Client: The target is a VOC family virulence protein from Sutterellaceae: MDKLFSLQSLDHFVLTTAQPNEMEAFYSKLGFEVRKDGARYEILAPAFKINLHIKGHELEPKAVLAEPGTGDFCIEISTDKSLQKIEEELRIQGLNVVSCPVERHGRRGTMTSIYLRDPDKNLVELALYPRSSNKR

The starting design is a 70-residue minibinder: SEEEREREQSAAGSKYLLNRILNGDADATPERMDSYIANVRRGYKDAPEATIQELISLAEAVKRKLEAQQ

Predicted structure:
Amino acid sequence: MDKLFSLQSLDHFVLTTAQPNEMEAFYSKLGFEVRKDGARYEILAPAFKINLHIKGHELEPKAVLAEPGTGDFCIEISTDKSLQKIEEELRIQGLNVVSCPVERHGRRGTMTSIYLRDPDKNLVELALYPRSSNKR
Amino acid sequence: SEEEREREQSAAGSKYLLNRILNGDADATPERMDSYIANVRRGYKDAPEATIQELISLAEAVKRKLEAQQ
């Protein structure tokens, strides 16, 4: 018996919020599609989603510390624009850009990141790999 | 505090961008300044009111300059 299963990809994760409309507005500006389903929001990306749960209306089981502002995650982006142009656009939309540019070591090597705070103060990182990154 | 320093850094970056637009070193439209003004309070809701008003006043000055160039 070799292995029980093969890991594929992250399907989704949960954020807890007390301000779902503000969270919707923020993630829509980043290019997510946001769908409301009763007391929950789905924040859709091409390959994963964020389930946004409203504090006080969570389903069990839940994270032990299911509180607003506990998120810290990175989303890889691709673009034909410069990082400076992206930063300028995010700031013009009124978003809270807290650091840019920042060099980080990501899953595929060195990447350059923009850090934002969403309305719940979760740390949101957008990362761009060099155009000629080796995929081997 | 670390939270205060982070807010000051974020606001300073936004002021830097608005001043670049005002000086002709970056591009924008009056409509983009309207969008900024409409959303900046949400983006900086935990900042001191004086900071928010400074950003809004600067964006309004930028908008007026861009309109005069049309």

Where do they meet?

Consultant: The binder's first two helices lie against target residues E88 to S99, which run from a helix into a loop, with the target's K29, R117 and K121 nearby. All structures and binding changes here come from computation, not measurement.

Client: What does K45L do, in the loop after the binder's helix 2?

Consultant: Predicted binding is weaker. The lysine only grazes target Q19 and P119, whereas leucine settles against target N96. Other contacts form, but binder E6 stops packing against target R117. No single change clearly explains the loss.

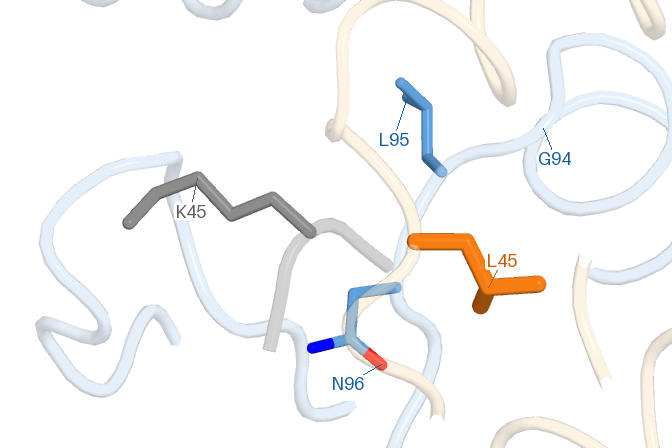
K45L near target G94, L95 and N96, with the old binder overlaid on the new pose, the old side chain gray, the new one orange and target residues blue. Only one of the repeated predictions is pictured each time, with dashes for its possible hydrogen bonds; some don't hold up in repeat predictions, and the text doesn't count them.

Client: And N39W with R42F, in helix 2?

Consultant: That variant comes out far behind in the prediction. Binder N39 originally hydrogen-bonds to target K29, and binder R42 rests against target E22. With both aromatic, no reliable binding arrangement emerges. Bulky rings may suit this charged edge poorly.

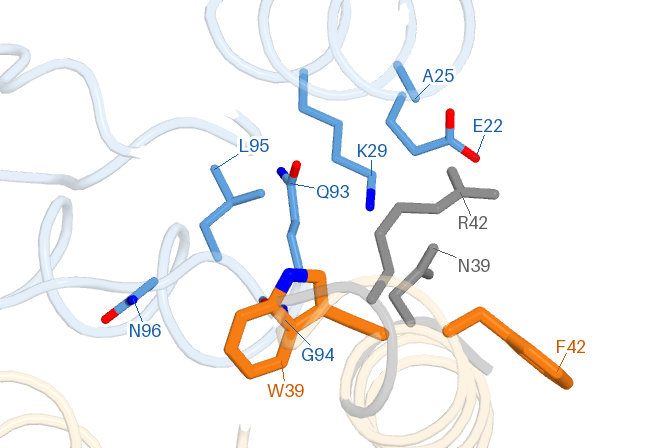
N39W and R42F overlaid on the baseline pose, near target E22, K29 and Q93.

Client: What about S10T in helix 1 with G43K in helix 2?

Consultant: The predicted effect is strongly negative, and the binder's placement becomes uncertain. The serine hydrogen-bonds to target R91, N96 and the V97 backbone, while the glycine skims target G94 and N96. Either larger side chain could crowd that loop.

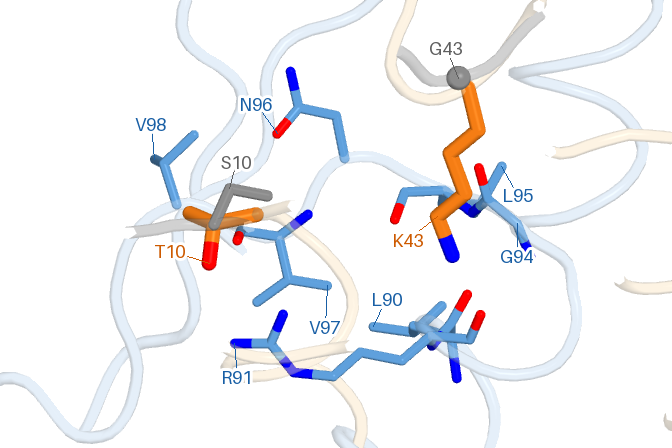
S10T and G43K overlaid on the baseline pose, beside target R91, G94, N96 and V97.

Client: How does S10K fare with G13E, both in helix 1?

Consultant: Predicted binding is much weaker, with no dependable model of the complex. Long, charged side chains replace the hydrogen-bonding serine and a glycine that brushes target R91. Glutamate could in principle pair with that arginine, but there may be too little room for these mutations.

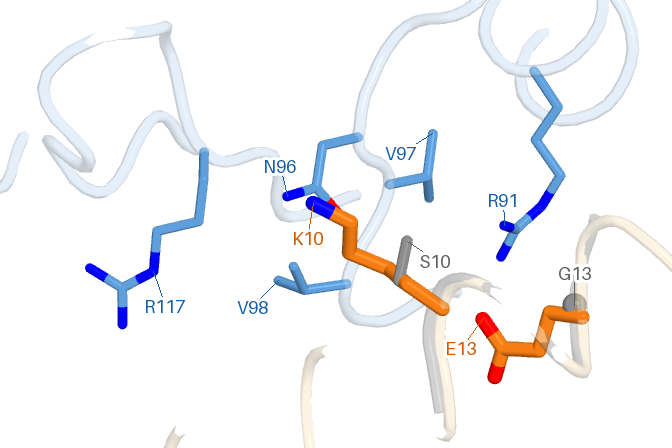
S10K and G13E overlaid on the baseline pose, near target R91, N96 and V97.

Client: And E3L in helix 1 with R32D in helix 2?

Consultant: The pair is predicted to be damaging. Binder E3 loses its salt bridge to target K121, and binder R32 its bridge to target E89. Leucine still touches target K121 and aspartate target I92, but packing probably cannot replace the attraction between opposite charges.

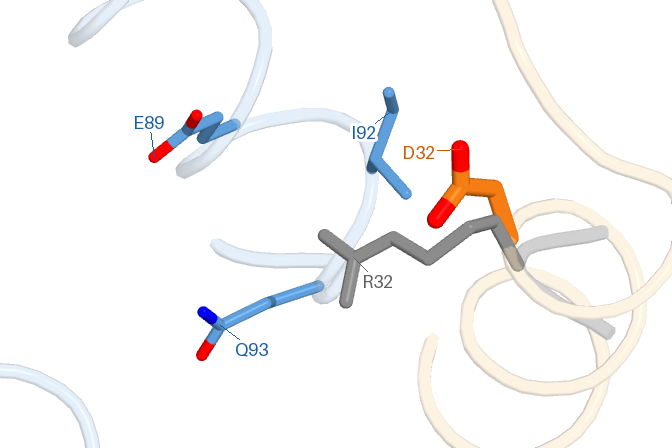
R32D beside target E89, I92 and Q93.

Client: What happens with E6Q alone, in helix 1?

Consultant: It falls far behind in the prediction. The glutamate lies against target V98 and forms a salt bridge with target R117. Glutamine has nearly the same shape but no charge, and it leaves the binder without a convincing position, which suggests that the charge matters.

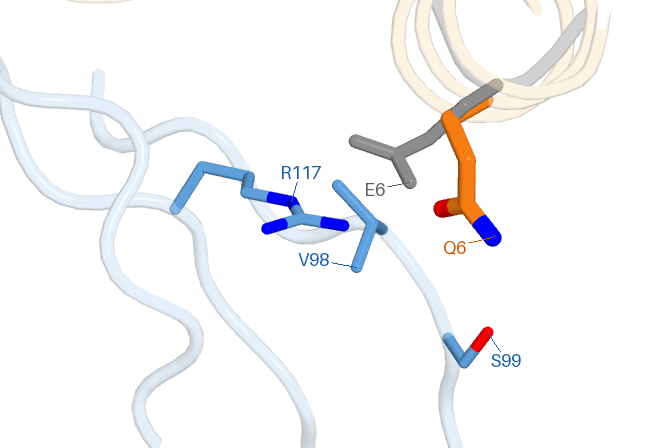
E6Q overlaid on the baseline pose, near target V98, S99 and R117.

Client: And R42Q alone, in helix 2?

Consultant: Predicted binding is stronger, so this variant replaces the starting design as the baseline. Glutamine is shorter than arginine and neutral, yet both rest against target E22. The contacts don't explain the gain.

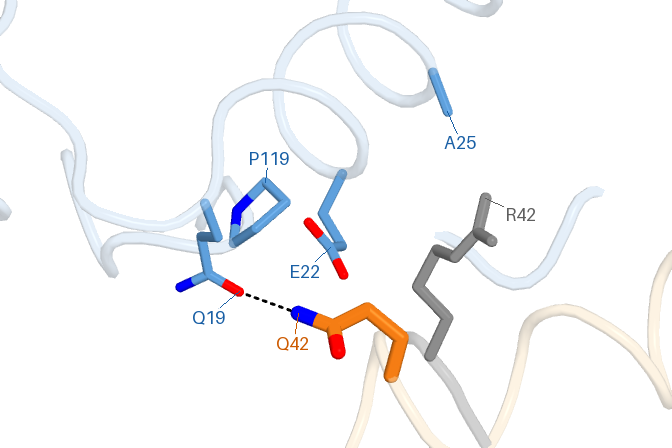
R42Q with target Q19, E22, A25 and P119.

Client: What does adding R7Y in helix 1 and R32K in helix 2 do?

Consultant: The variant comes out far ahead in the prediction, and both mutations join the baseline. Binder R7 has no lasting contact, while tyrosine lightly touches target N96 and K121. Lysine keeps the salt bridge to target E89 but gives up packing against target I92. Binder S10 and L17 also lose some packing, while binder Q9 gains hydrogen bonds to target S99 and the V98 backbone. Those bonds may account for the gain, though neither mutation can be credited alone.

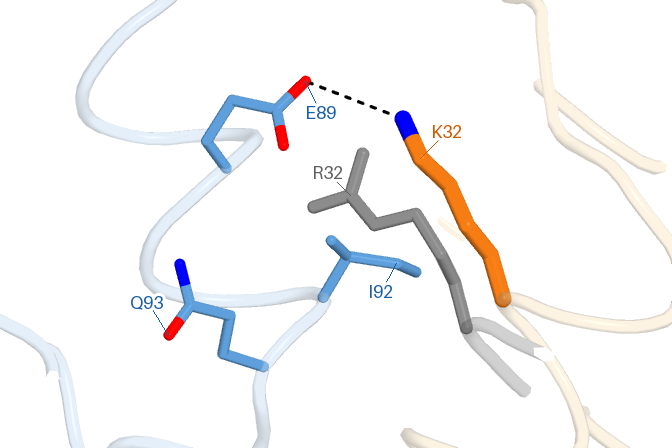
R32K beside target E89, I92 and Q93.

Client: What about S10Y, in helix 1?

Consultant: It is predicted to be severely damaging, and the modelled complex becomes unreliable. Serine's small hydroxyl sits close to the target loop at N96 and V97. Tyrosine carries its hydroxyl beyond a large ring, which probably cannot fit there.

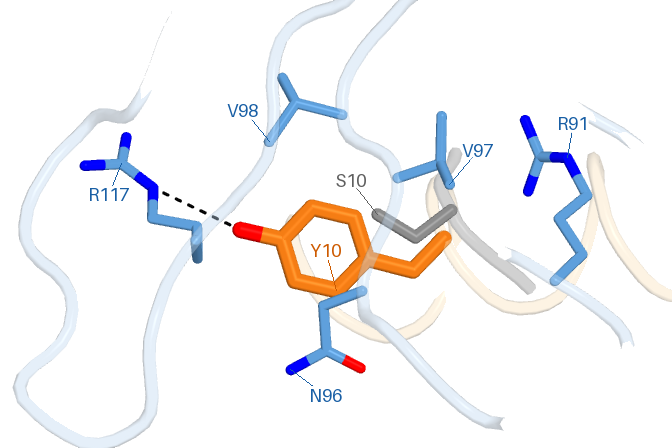
S10Y with target R91, N96, V97 and V98.

Client: And L17F in helix 1 with M33E in helix 2?

Consultant: Predicted binding is far weaker. In the baseline, the leucine leans on target E88 and the methionine on target I92, but the variant has no trustworthy placement. The ring may crowd the target helix, or the new charge may sit badly against the hydrophobic isoleucine.

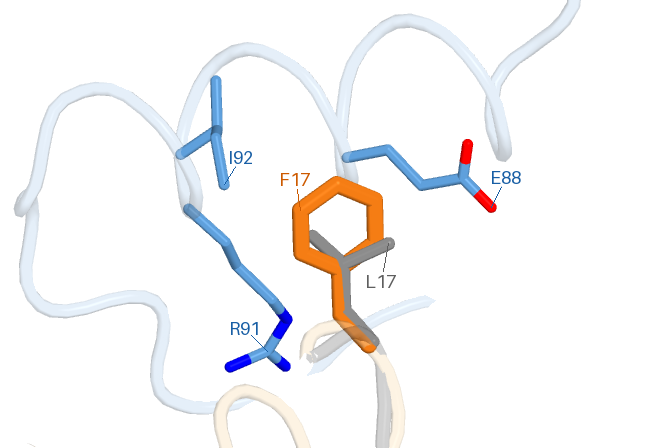
L17F overlaid on the baseline pose, by target E88, R91 and I92.

Client: How about E3M in helix 1 with K32H in helix 2?

Consultant: The predicted effect is negative. Salt bridges to target K121 and E89 give way to packing, methionine against target K121 and the mostly neutral histidine against target I92. New contacts from binder S14 and Y44 apparently do not make up for the lost charge pairs.

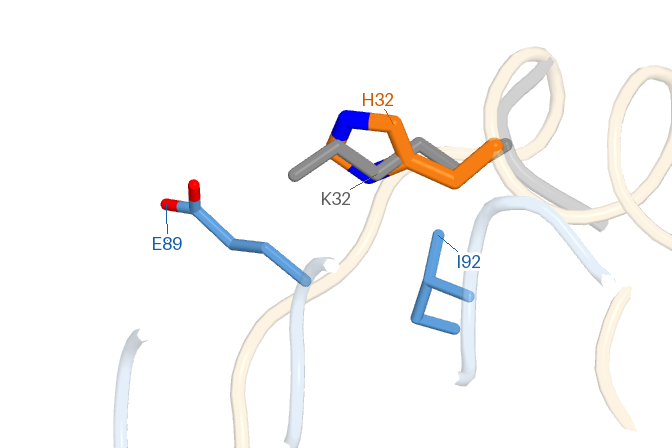
K32H beside target E89 and I92.

Client: And V40S with Y44F, in helix 2?

Consultant: This one comes out behind in the prediction. Serine, like valine, just reaches target G94, and phenylalanine packs against target N96 where tyrosine only skims the loop. Binder L17 and N39 gain contacts, but binder K32 loses its bridge to target E89, which may outweigh them.

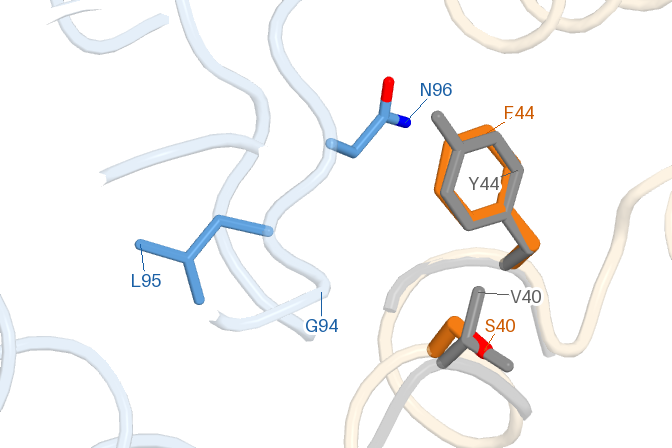
V40S and Y44F near target G94, L95 and N96.

Client: What about S35T with Y36F, also in helix 2?

Consultant: The pair is predicted to be advantageous and enters the baseline. Threonine rests against target Q93, where serine has no consistent contact. Phenylalanine keeps tyrosine's packing against target R91 and I92, loses it at G94, and adds a hydrogen bond between its backbone and that of I92. Binder S14 now bonds to target R91, and binder L17 meets both R91 and I92, although binder M33 leaves I92. The fit around the target helix may be snugger, but the mutations' shares can't be separated.

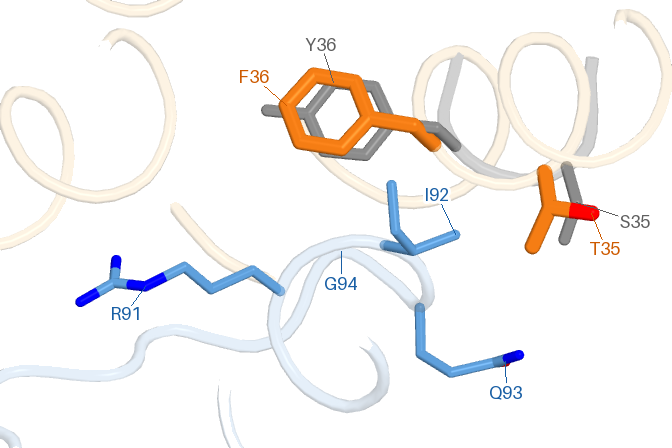
S35T and Y36F with target R91, I92, Q93 and G94.

Client: And R20E in helix 1 with N39D in helix 2?

Consultant: Predicted binding is much weaker, with no clear docking position. Binder R20 forms a salt bridge with target E88, so reversing its charge probably brings repulsion. Binder N39 hydrogen-bonds to the backbone of target Q93, and aspartate lacks asparagine's side-chain donor. Either mutation could be responsible.

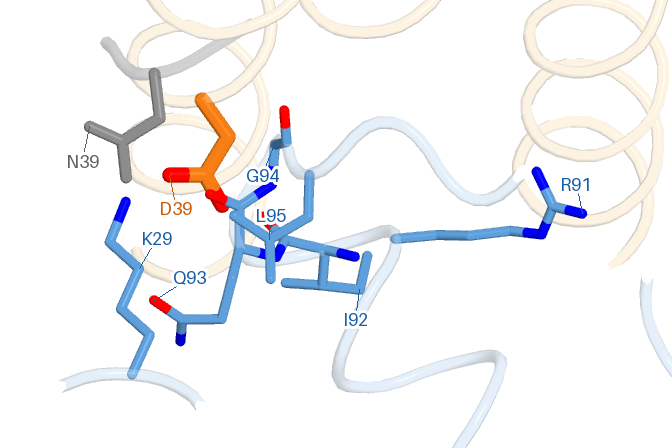
N39D overlaid on the baseline pose, near target K29, Q93 and G94.

Client: How does G13Q in helix 1 fare with T35L in helix 2?

Consultant: It ends up behind in the prediction. Glutamine packs against target R91, which glycine hardly reaches, but leucine only brushes target I92 and Q93, losing threonine's closer fit. Despite gains along helix 2, binder E6, Q9 and S14 each lose contact, suggesting that helix 1 is nudged out of place.

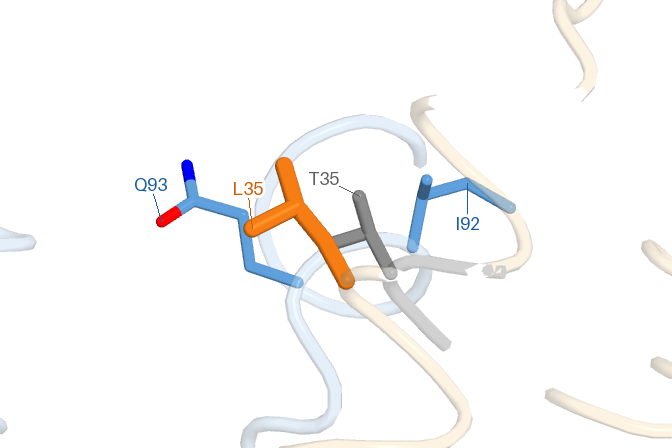
T35L beside target I92 and Q93.

Client: What about S10T in helix 1 with K32E in helix 2?

Consultant: The predicted effect is large and negative. Threonine keeps the hydrogen bonds to target R91 and N96 and packs against the latter, but loses serine's bond to the target V97 backbone. Glutamate touches target I92, as the baseline lysine now does, but cannot pair with target E89. Both losses plausibly count, even though the lysine sits near the like-charged target K85.

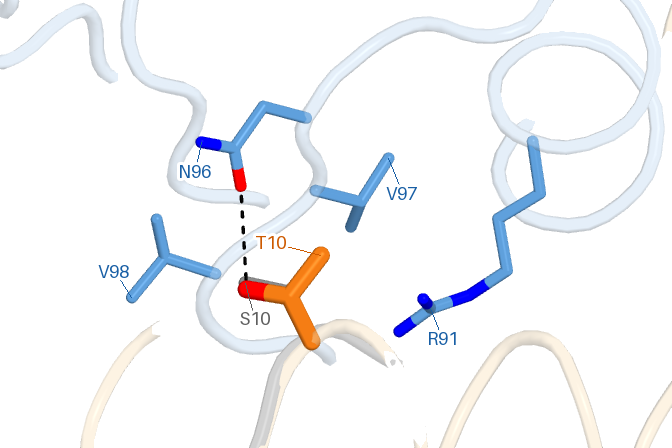
S10T with target R91, N96, V97 and V98.

Client: And E3L with E6D, in helix 1?

Consultant: Predicted binding is weaker. Leucine trades the salt bridge with target K121 for packing. Aspartate keeps the bridge to target R117 and the contact with target V98, but no longer packs against that arginine. Binder E2 and Y7 gain contacts while binder S14, T35 and F36 lose some, so the cost may be spread out.

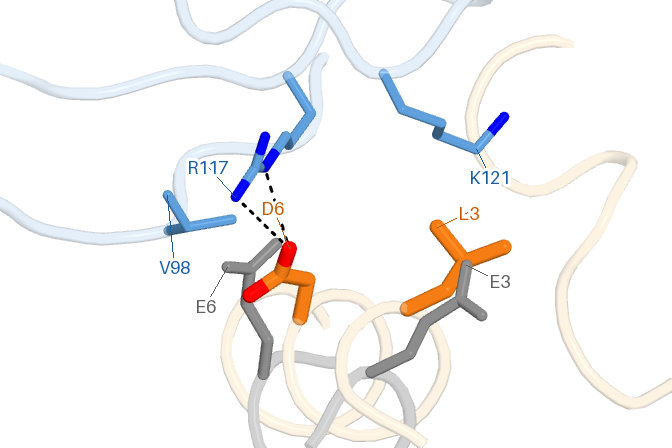
E3L and E6D near target V98, R117 and K121.

Client: Which design is best overall?

Consultant: The one carrying R7Y, R32K, S35T, Y36F and R42Q. Its predicted binding is far stronger than the starting design's, and its interface is modelled with confidence. Its sequence is: SEEEREYEQSAAGSKYLLNRILNGDADATPEKMDTFIANVRQGYKDAPEATIQELISLAEAVKRKLEAQQ

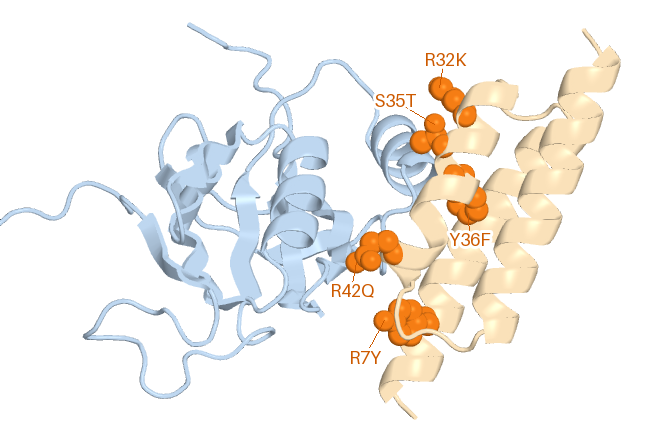
The final complex, with the target pale blue, the binder pale orange and side chains that differ from the start as orange spheres.

Client: So what does this target want from a binder?

Consultant: The predictions favor matched charges around a close-fitting center. That means glutamates at binder positions 3 and 6 for target K121 and R117, and positive side chains at 20 and 32 for target E88 and E89. Position 6 has the most direct evidence, since the others change only in paired mutations. Binder D46 also pairs with target K121, though it is never varied.

In the center, they favor serine at binder position 10, hydrogen-bonded to the target loop, with binder Q9 and S14 adding bonds nearby. Binder L17, T35 and F36 cover target R91 to Q93, and neutral amides suit binder positions 39 and 42.

They disfavor enlarging binder S10, and removing or reversing the paired charges. Variants that replace the binder's glycines at 13 or 43, or put aromatics at both 39 and 42, also fall behind. Extra packing is no guarantee of stronger predicted binding, especially when it costs a salt bridge.